Mutating a minibinder against a (2Fe-2S)-binding protein

The target is a (2Fe-2S)-binding protein from Pseudomonadota.

Target sequence: MPIVTFHKNGQTYRDEVAPKSNLVVRAGIKAYPYPHLQYQCGMGKCATCATRVLSGAEHLPPPNWKEKKQLGERLDQGWRLTCQLWIEHDIELQQD

Starting binder sequence: GVRALLREFDEFEFNSLEILKMYVNRLMNEVDDPRVRRIVNSTRREFERSLRETMREAESPEDRYIAERDFYIMLAKRSVQRIRRMLREDDRNN

Structure prediction before any mutation:
């Protein structure tokens, strides 16, 4: 099962998730909260859920059109929209 | 009832559009409380513009699938949150 490492405000959270998990879905729909992940629209219409991928980016698909629209040049700096990520491999994310 | 269906939401990984559509349909058709249907319908109306906008921008069947899945995720998410709030208010008033 993939391990998600999430850094925010100097804290590190680790969670083992099922393959093809989405952290925004887990935070919003499931009773298992991800209380420190900031998100708003959940549909790629804003950049509030943006995280920098510190490791595991090689396993992610290319950015979709929503990520290109919302993030622009930040994609080159390793940023992705977390609401658009369906996690299948270990990944390390930072949202500061 | 609706409480049992909401417990299923808590235990499920929502990684397919078909499953999301199924759960929204169950909220609309398997729950006798008309407030549930009103919540789902009003929530659908709230996000319809965003769906139309992203569908216009989508250039492939795959991108359209993503846009529709995102919409149903948010429809389910907001509907469940609002239904849970309604149930908490019912409990306080009893």
């Amino acid at each position: 099962m993939p391990i998600v490492t999430f850094h925010k405000n100097g804290q590190t959270y680790r969670d083992e998730v099922a393959p093809k998990s989405n952290l925004v879905v887990r935070a919003g729909i499931k009773a298992y909260p991800y209380p420190h992940l900031q998100y708003q629209c959940g549909m790629g219409k804003c950049a509030t859920c943006a995280t920098r991928v510190l490791s595991g980016a090689e396993h992610l698909p290319p950015p979709n059109w929503k990520e290109k629209k919302q993030l622009g040049e930040r994609l080159d700096q390793g940023w992705r929209l977390t609401c658009q990520l369906w996690i299948e491999h270990d990944i390390e994310l930072q949202q500061d | 009832g609706v409480r049992a269906l909401l417990r299923e939401f808590d235990e499920f990984e929502f990684n397919s559009l078909e499953i999301l559509k199924m759960y929204v349909n169950r909220l609309m058709n398997e729950v006798d409380d008309p407030r549930v249907r009103r919540i789902v319908n009003s929530t659908r109306r709230e996000f319809e513009r965003s769906l139309r906008e992203t569908m216009r921008e989508a250039e492939s069947p795959e991108d359209r699938y993503i846009a529709e899945r995102d919409f149903y995720i948010m429809l389910a998410k907001r509907s469940v949150q609002r239904i849970r709030r309604m149930l908490r208010e019912d409990d306080r008033n009893n």

Every structure and binding outcome here is a computed prediction, and none has been measured.

Candidate 1 introduces A67M and M74R into helix 4 of the starting binder, which serves as the template, meaning the best design so far. This template has no reliable placement on the target, so neither original residue has assignable contacts. The predicted verdict is that the pair destabilizes binding. The candidate cannot be placed reliably either, which leaves the cause unknown.

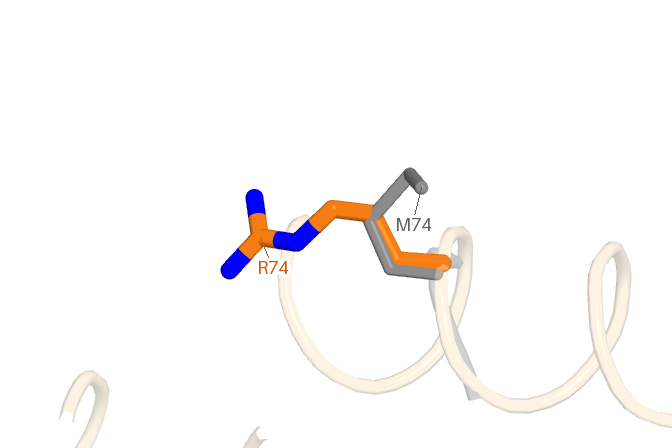
M74R is shown with the old binder laid onto the new pose and no target residue near enough to draw; close-ups use gray for the old side chain, orange for the new and blue for the target. Here and below, any dashes link polar atoms that lie close in one sampled model; the text goes by what most predictions agree on, which may be fewer bonds.

Candidate 2 makes E57Y in helix 3, replacing a glutamate whose partners are likewise undefined. The change is predicted to hurt binding. It trades a negative charge for an aromatic ring, but the complex remains too uncertain to explain the loss.

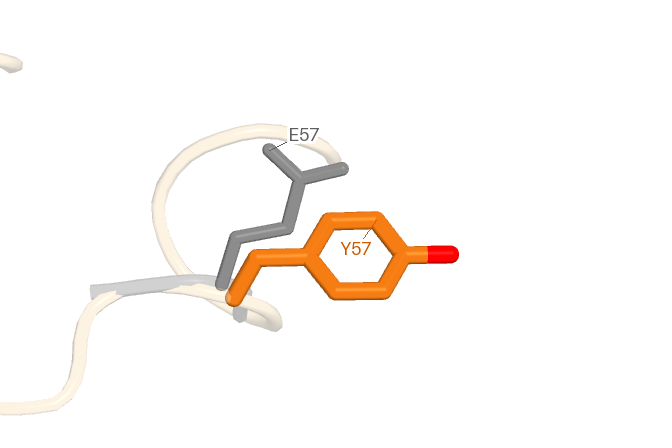
E57Y is shown with the old binder laid onto the new pose and no target residue within drawing range.

Candidate 3 makes T54D, also in helix 3, at a threonine with no assignable contacts. With this mutation, binding is expected to improve greatly, and the candidate becomes the template. The binder now has a defined pose, in which D54 forms salt bridges with target K45 and K66 and rests against target W65 and K66. A carboxylate can pair with both lysines as a neutral threonine cannot, which probably anchors the helix.

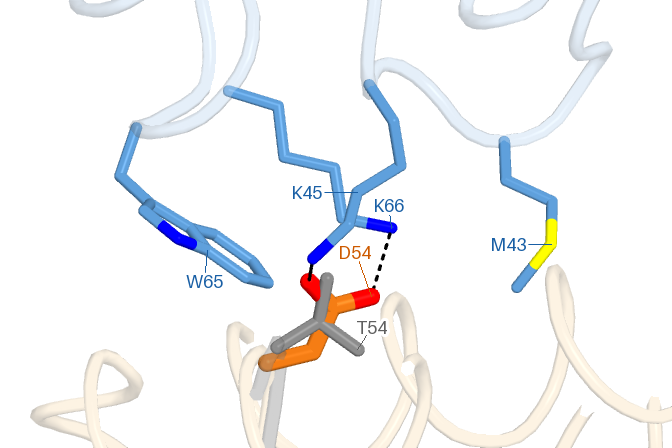
T54D is shown with target M43, K45, W65 and K66.

Candidate 4 makes F9M in helix 1, where the phenylalanine lies against target I29. The mutation is computed to stabilize binding and is carried forward. M9 only grazes target I29 and K30, while binder N15 gains a hydrogen bond to the backbone of target K20. The flexible methionine may let the neighboring binder loop settle more comfortably.

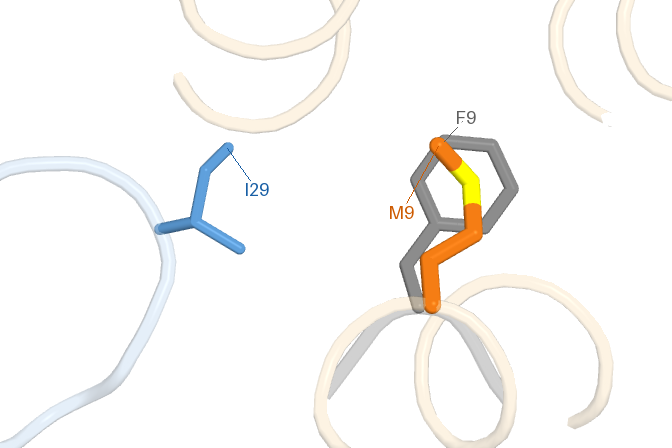
F9M is shown with target I29.

Candidate 5 combines F12L in that loop with D70A in helix 4. The backbone of F12 hydrogen-bonds to target K30, while D70 contacts target M43, forms a salt bridge with target K66 and hydrogen-bonds to target Q84. The changes hurt predicted binding severely. L12 has no lasting target contact, A70 keeps only the contact with M43, and binder N15 loses its hydrogen bond. Removing the polar bonds of D70 is a plausible cause, although the two mutations cannot be separated here.

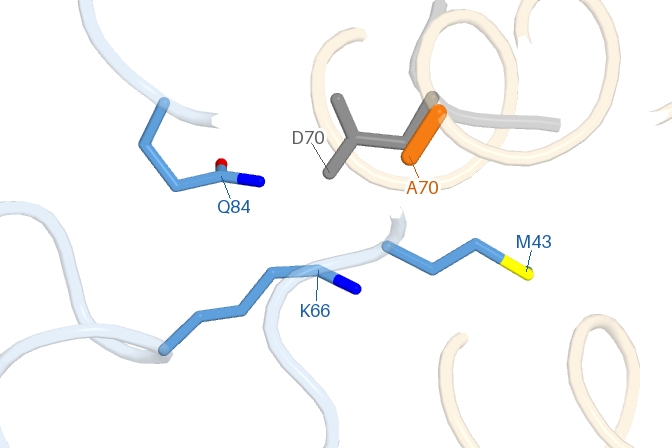
D70A is shown with target M43, K66 and Q84.

Candidate 6 pairs E13D in the loop with D63E in helix 4. E13 touches target A18, hydrogen-bonds to target S21 and pairs with target K30, and D63 lies against target W65. If both are introduced, binding is expected to stay about the same, so the template stands. E63 still meets W65, while D13 keeps only its salt bridge, and binder D10, F12 and R84 each lose an interaction. Keeping both negative charges may be what makes these losses tolerable.

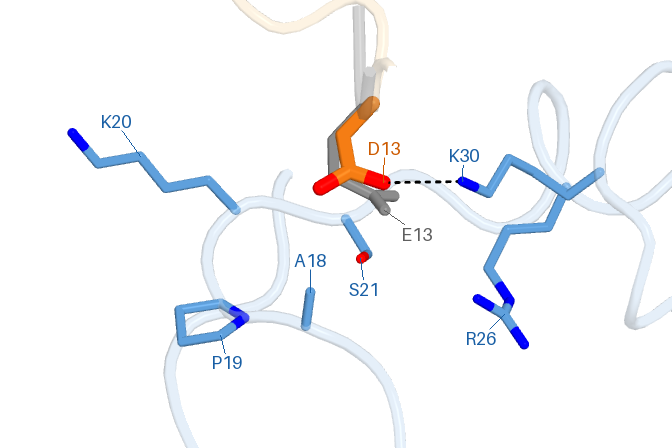
E13D is shown with target A18, P19, K20, S21, R26 and K30.

Candidate 7 makes E53K in helix 3, where the glutamate forms a salt bridge with target K45. The prediction rates it as destabilizing for binding. The bridge disappears, and K53 sits close to target K69. Repulsion in this lysine-rich patch probably adds to the cost, which a new hydrogen bond from binder S50 to target K45 does not offset.

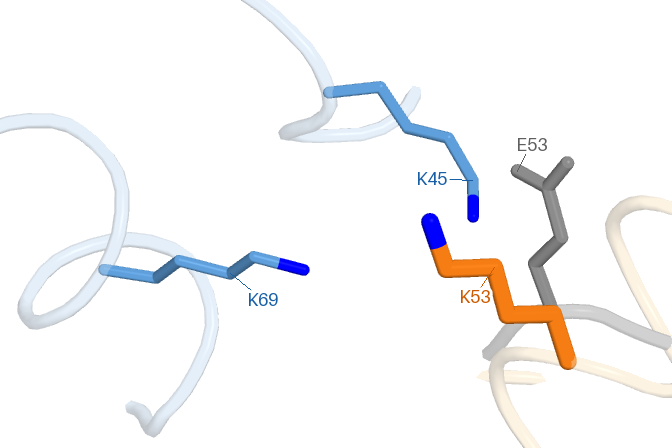
E53K is shown with target K45 and K69.

Candidate 8 combines E13L and D70K. Among their other contacts, E13 pairs with target K30 and D70 with target K66. The changes are predicted to hurt binding greatly, and the binder no longer docks in a dependable position. Leucine cannot form a salt bridge, and a lysine at position 70 would face a like charge, so either mutation could contribute.

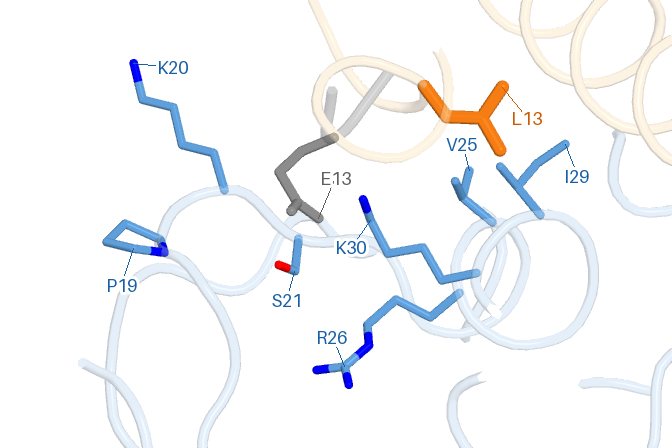
E13L is shown on the earlier design's pose, with target P19, K20, S21, V25, R26, I29 and K30.

Candidate 9 makes E57G in helix 3. In the present template, E57 hydrogen-bonds to target W65 and forms a salt bridge with target K69. With glycine here, binding is expected to weaken. G57 merely brushes W65, and binder N15 loses its hydrogen bond. The missing carboxylate is a likely reason, and glycine may also loosen the helix.

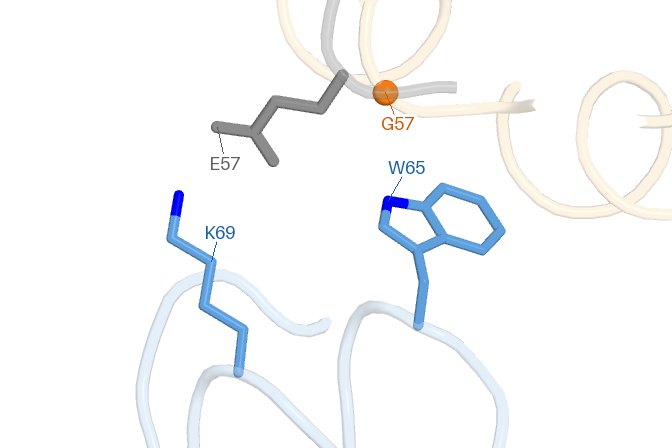
E57G is shown with target W65 and K69.

Candidate 10 joins D10E in helix 1 to F47L in helix 3. D10 lies against target K30 and hydrogen-bonds to it through the binder backbone, while F47 rests on target M43. The computed verdict is that the pair stabilizes binding, and both mutations enter the template. E10 keeps the backbone bond and lies against target I29, L47 scarcely reaches M43, and binder E13 gains a salt bridge with target R26. A better fit around the loop may explain the gain, but neither mutation is tested alone.

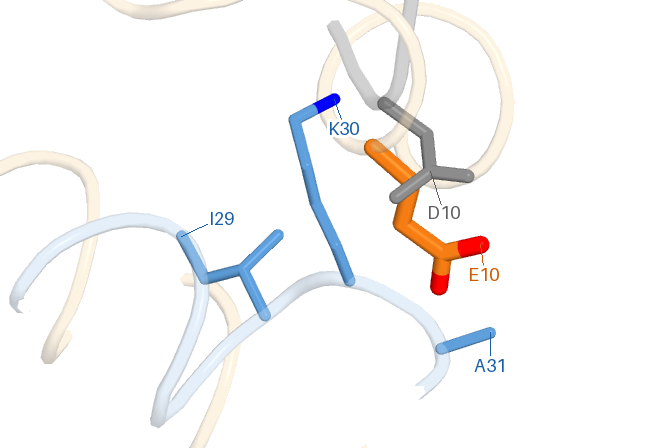
D10E is shown with target I29, K30 and A31.

Candidate 11 combines N15Q in the loop with R69F in helix 4. N15 hydrogen-bonds to the backbone of target K20 and touches target K20 and W86, and R69 also lies against W86. The changes hurt modelled binding severely. Q15 still touches K20 but bonds to the backbone of target P19 and leaves W86, while F69 stays on the tryptophan. Binder I73 now meets target V25, and binder V80 leaves target I29. The longer amide or the rigid ring may shift the binder, but the contacts do not show which matters.

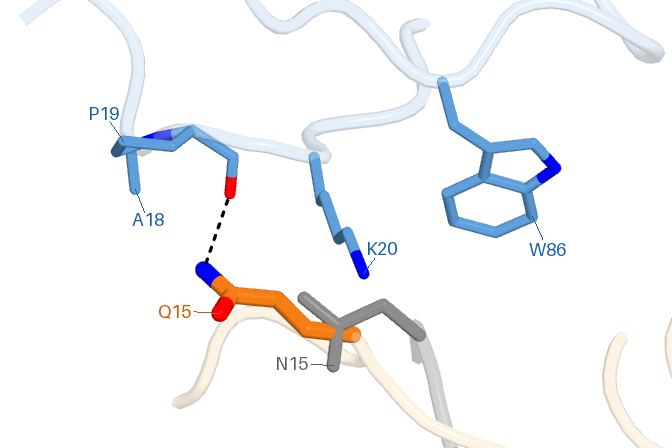
N15Q is shown with target A18, P19, K20 and W86.

Candidate 12 makes F12A, at the loop residue whose backbone bonds to target K30. If alanine is introduced here, binding is predicted to weaken. The backbone bond survives, but binder E13 loses its hydrogen bond to target S21, and binder N15 loses its bond to target K20 and its contact with target W86. The phenyl ring may help shape the loop in this template, even without packing against the target.

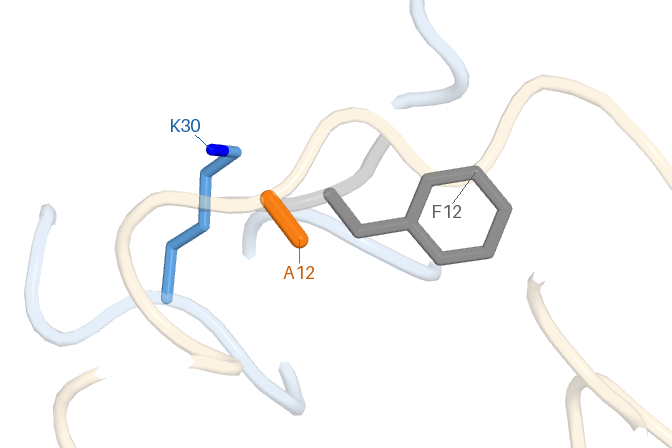
F12A is shown with target K30.

Candidate 13 makes R69A and M74L in helix 4, where R69 rests on target W86 and M74 on target G42 and M43. The pair is computed to be strongly destabilizing for binding. A69 makes no persistent contact, and L74 lies against target C41 and M43. Binder N15 also leaves W86, and binder K77 loses its hydrogen bond to target Y39. Uncovering the tryptophan and putting a branched side chain against the target loop are both plausible costs.

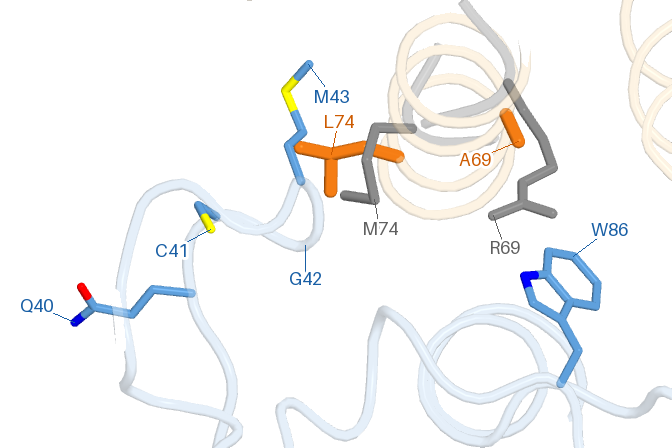
M74L and R69A are shown with target Q40, C41, G42, M43 and W86.

Candidate 14 introduces A67L and R84M, also in helix 4. A67 lightly touches target W65 and K66, and R84 hydrogen-bonds to the backbone of target I29. The changes greatly hurt predicted binding and leave no trustworthy pose. Leucine may crowd a tight space, and a methionine side chain cannot donate the arginine's hydrogen bond, but their separate effects are unknown.

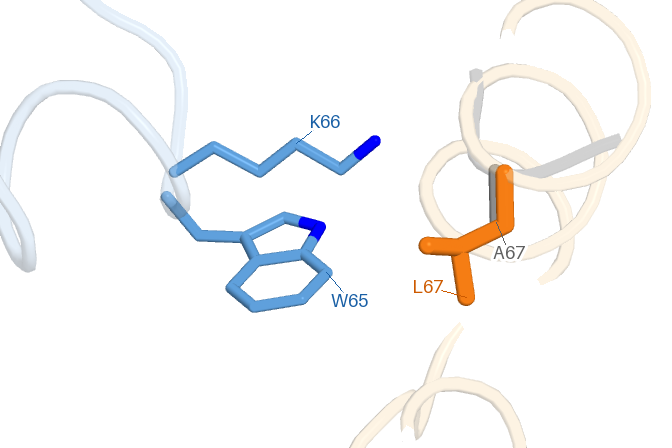
A67L is shown with target W65 and K66.

Candidate 15 makes F12V, again where the binder backbone bonds to target K30. With valine here, binding is expected to weaken greatly. V12 holds no stable target contact, binder E13 loses its bonds to target S21 and R26, and binder N15 loses its bond to target K20. Valine branches next to the backbone and may distort the loop more than alanine does. The branched leucine of candidate 5 also lacks the K30 bond.

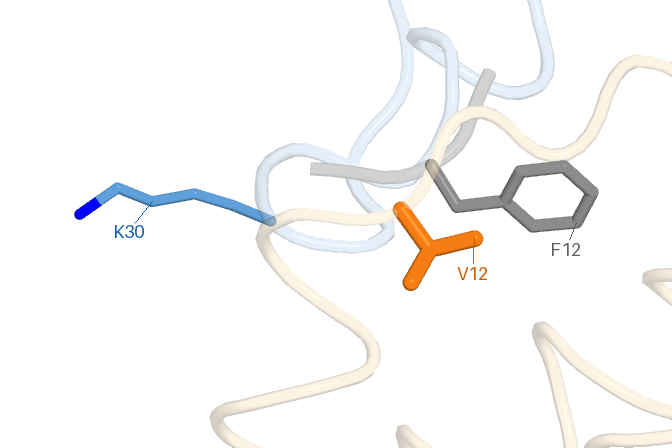
F12V is shown with target K30.

Candidate 16 combines F12A with I73A in helix 4. F12 makes its backbone bond to target K30, and I73 lies against target W86. The pair is predicted to stabilize binding, and the candidate becomes the template. Both alanines keep those contacts. The loop suffers the same losses as in candidate 12, but binder D54 gains packing against target K66, binder E57 settles against target W65, and binder R78 bonds to the backbone of target C41. Since F12A alone is unfavorable, the benefit points to I73A, at least alongside A12. The smaller side chain may let the helices seat more closely.

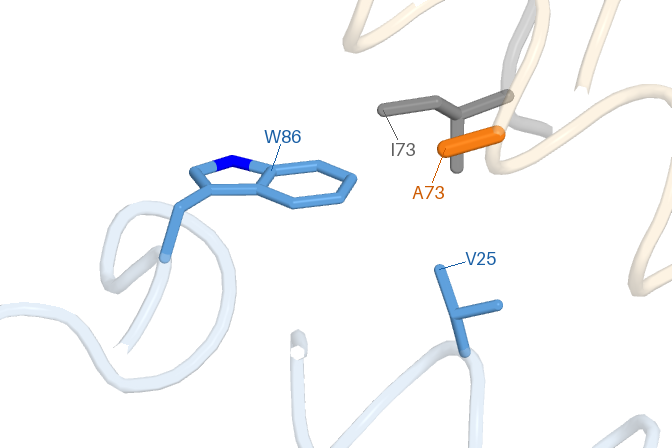
I73A is shown with target V25 and W86.

Candidate 17 makes S50W and E57L in helix 3. S50 touches target M43, while E57 rests on and hydrogen-bonds to target W65 and pairs with target K69. The changes are about neutral for predicted binding, and the template is retained. W50 spreads over target C41, M43 and K45, and binder L47 closes onto M43, whereas L57 only skims W65. The added packing may compensate for the lost glutamate.

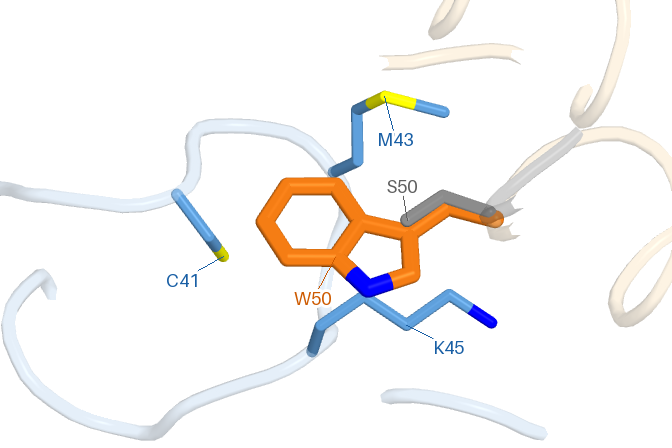
S50W is shown with target C41, M43 and K45.

The best design overall is candidate 16, which carries F9M, D10E, F12A, F47L, T54D and I73A. Its interface is confidently modelled, and its predicted binding is far better than that of the starting binder.

Final binder sequence: GVRALLREMEEAEFNSLEILKMYVNRLMNEVDDPRVRRIVNSTRRELERSLREDMREAESPEDRYIAERDFYAMLAKRSVQRIRRMLREDDRNN

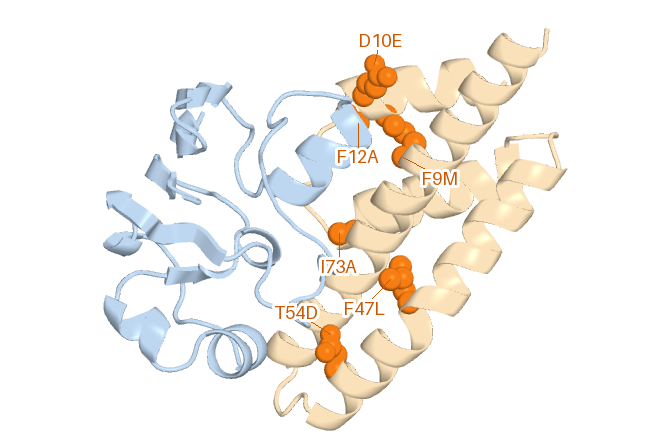
The final complex is shown with the target in pale blue, the binder in pale orange and the side chains that differ from the start as orange spheres.

The predictions favor a binder that meets this target's basic residues with acidic side chains. Aspartate at binder position 54, bridging target K45 and K66, has the clearest support. Binder E53, E57 and D70 extend that network across target K45, K69 and K66, and binder E13 pairs with target R26 and K30. Candidates that put lysine at position 53 or 70, or glycine at 57, fare worse.

Around these charges, the predictions favor close packing without excess bulk. Binder F14 covers target V25 and I29, binder F71 and M74 cover target M43, binder D63 and I66 meet target W65, and binder R69 and a small A73 meet target W86. Binder K77, R78 and R84 supply hydrogen bonds from long side chains, and methionine is preferred to phenylalanine at position 9. The evidence for keeping binder N15, A67, R69, D70, M74 and R84 comes from paired mutations and is less specific. At position 12, the predictions favor preserving the backbone bond to target K30 and avoiding branched side chains, with alanine faring well only in combination with I73A.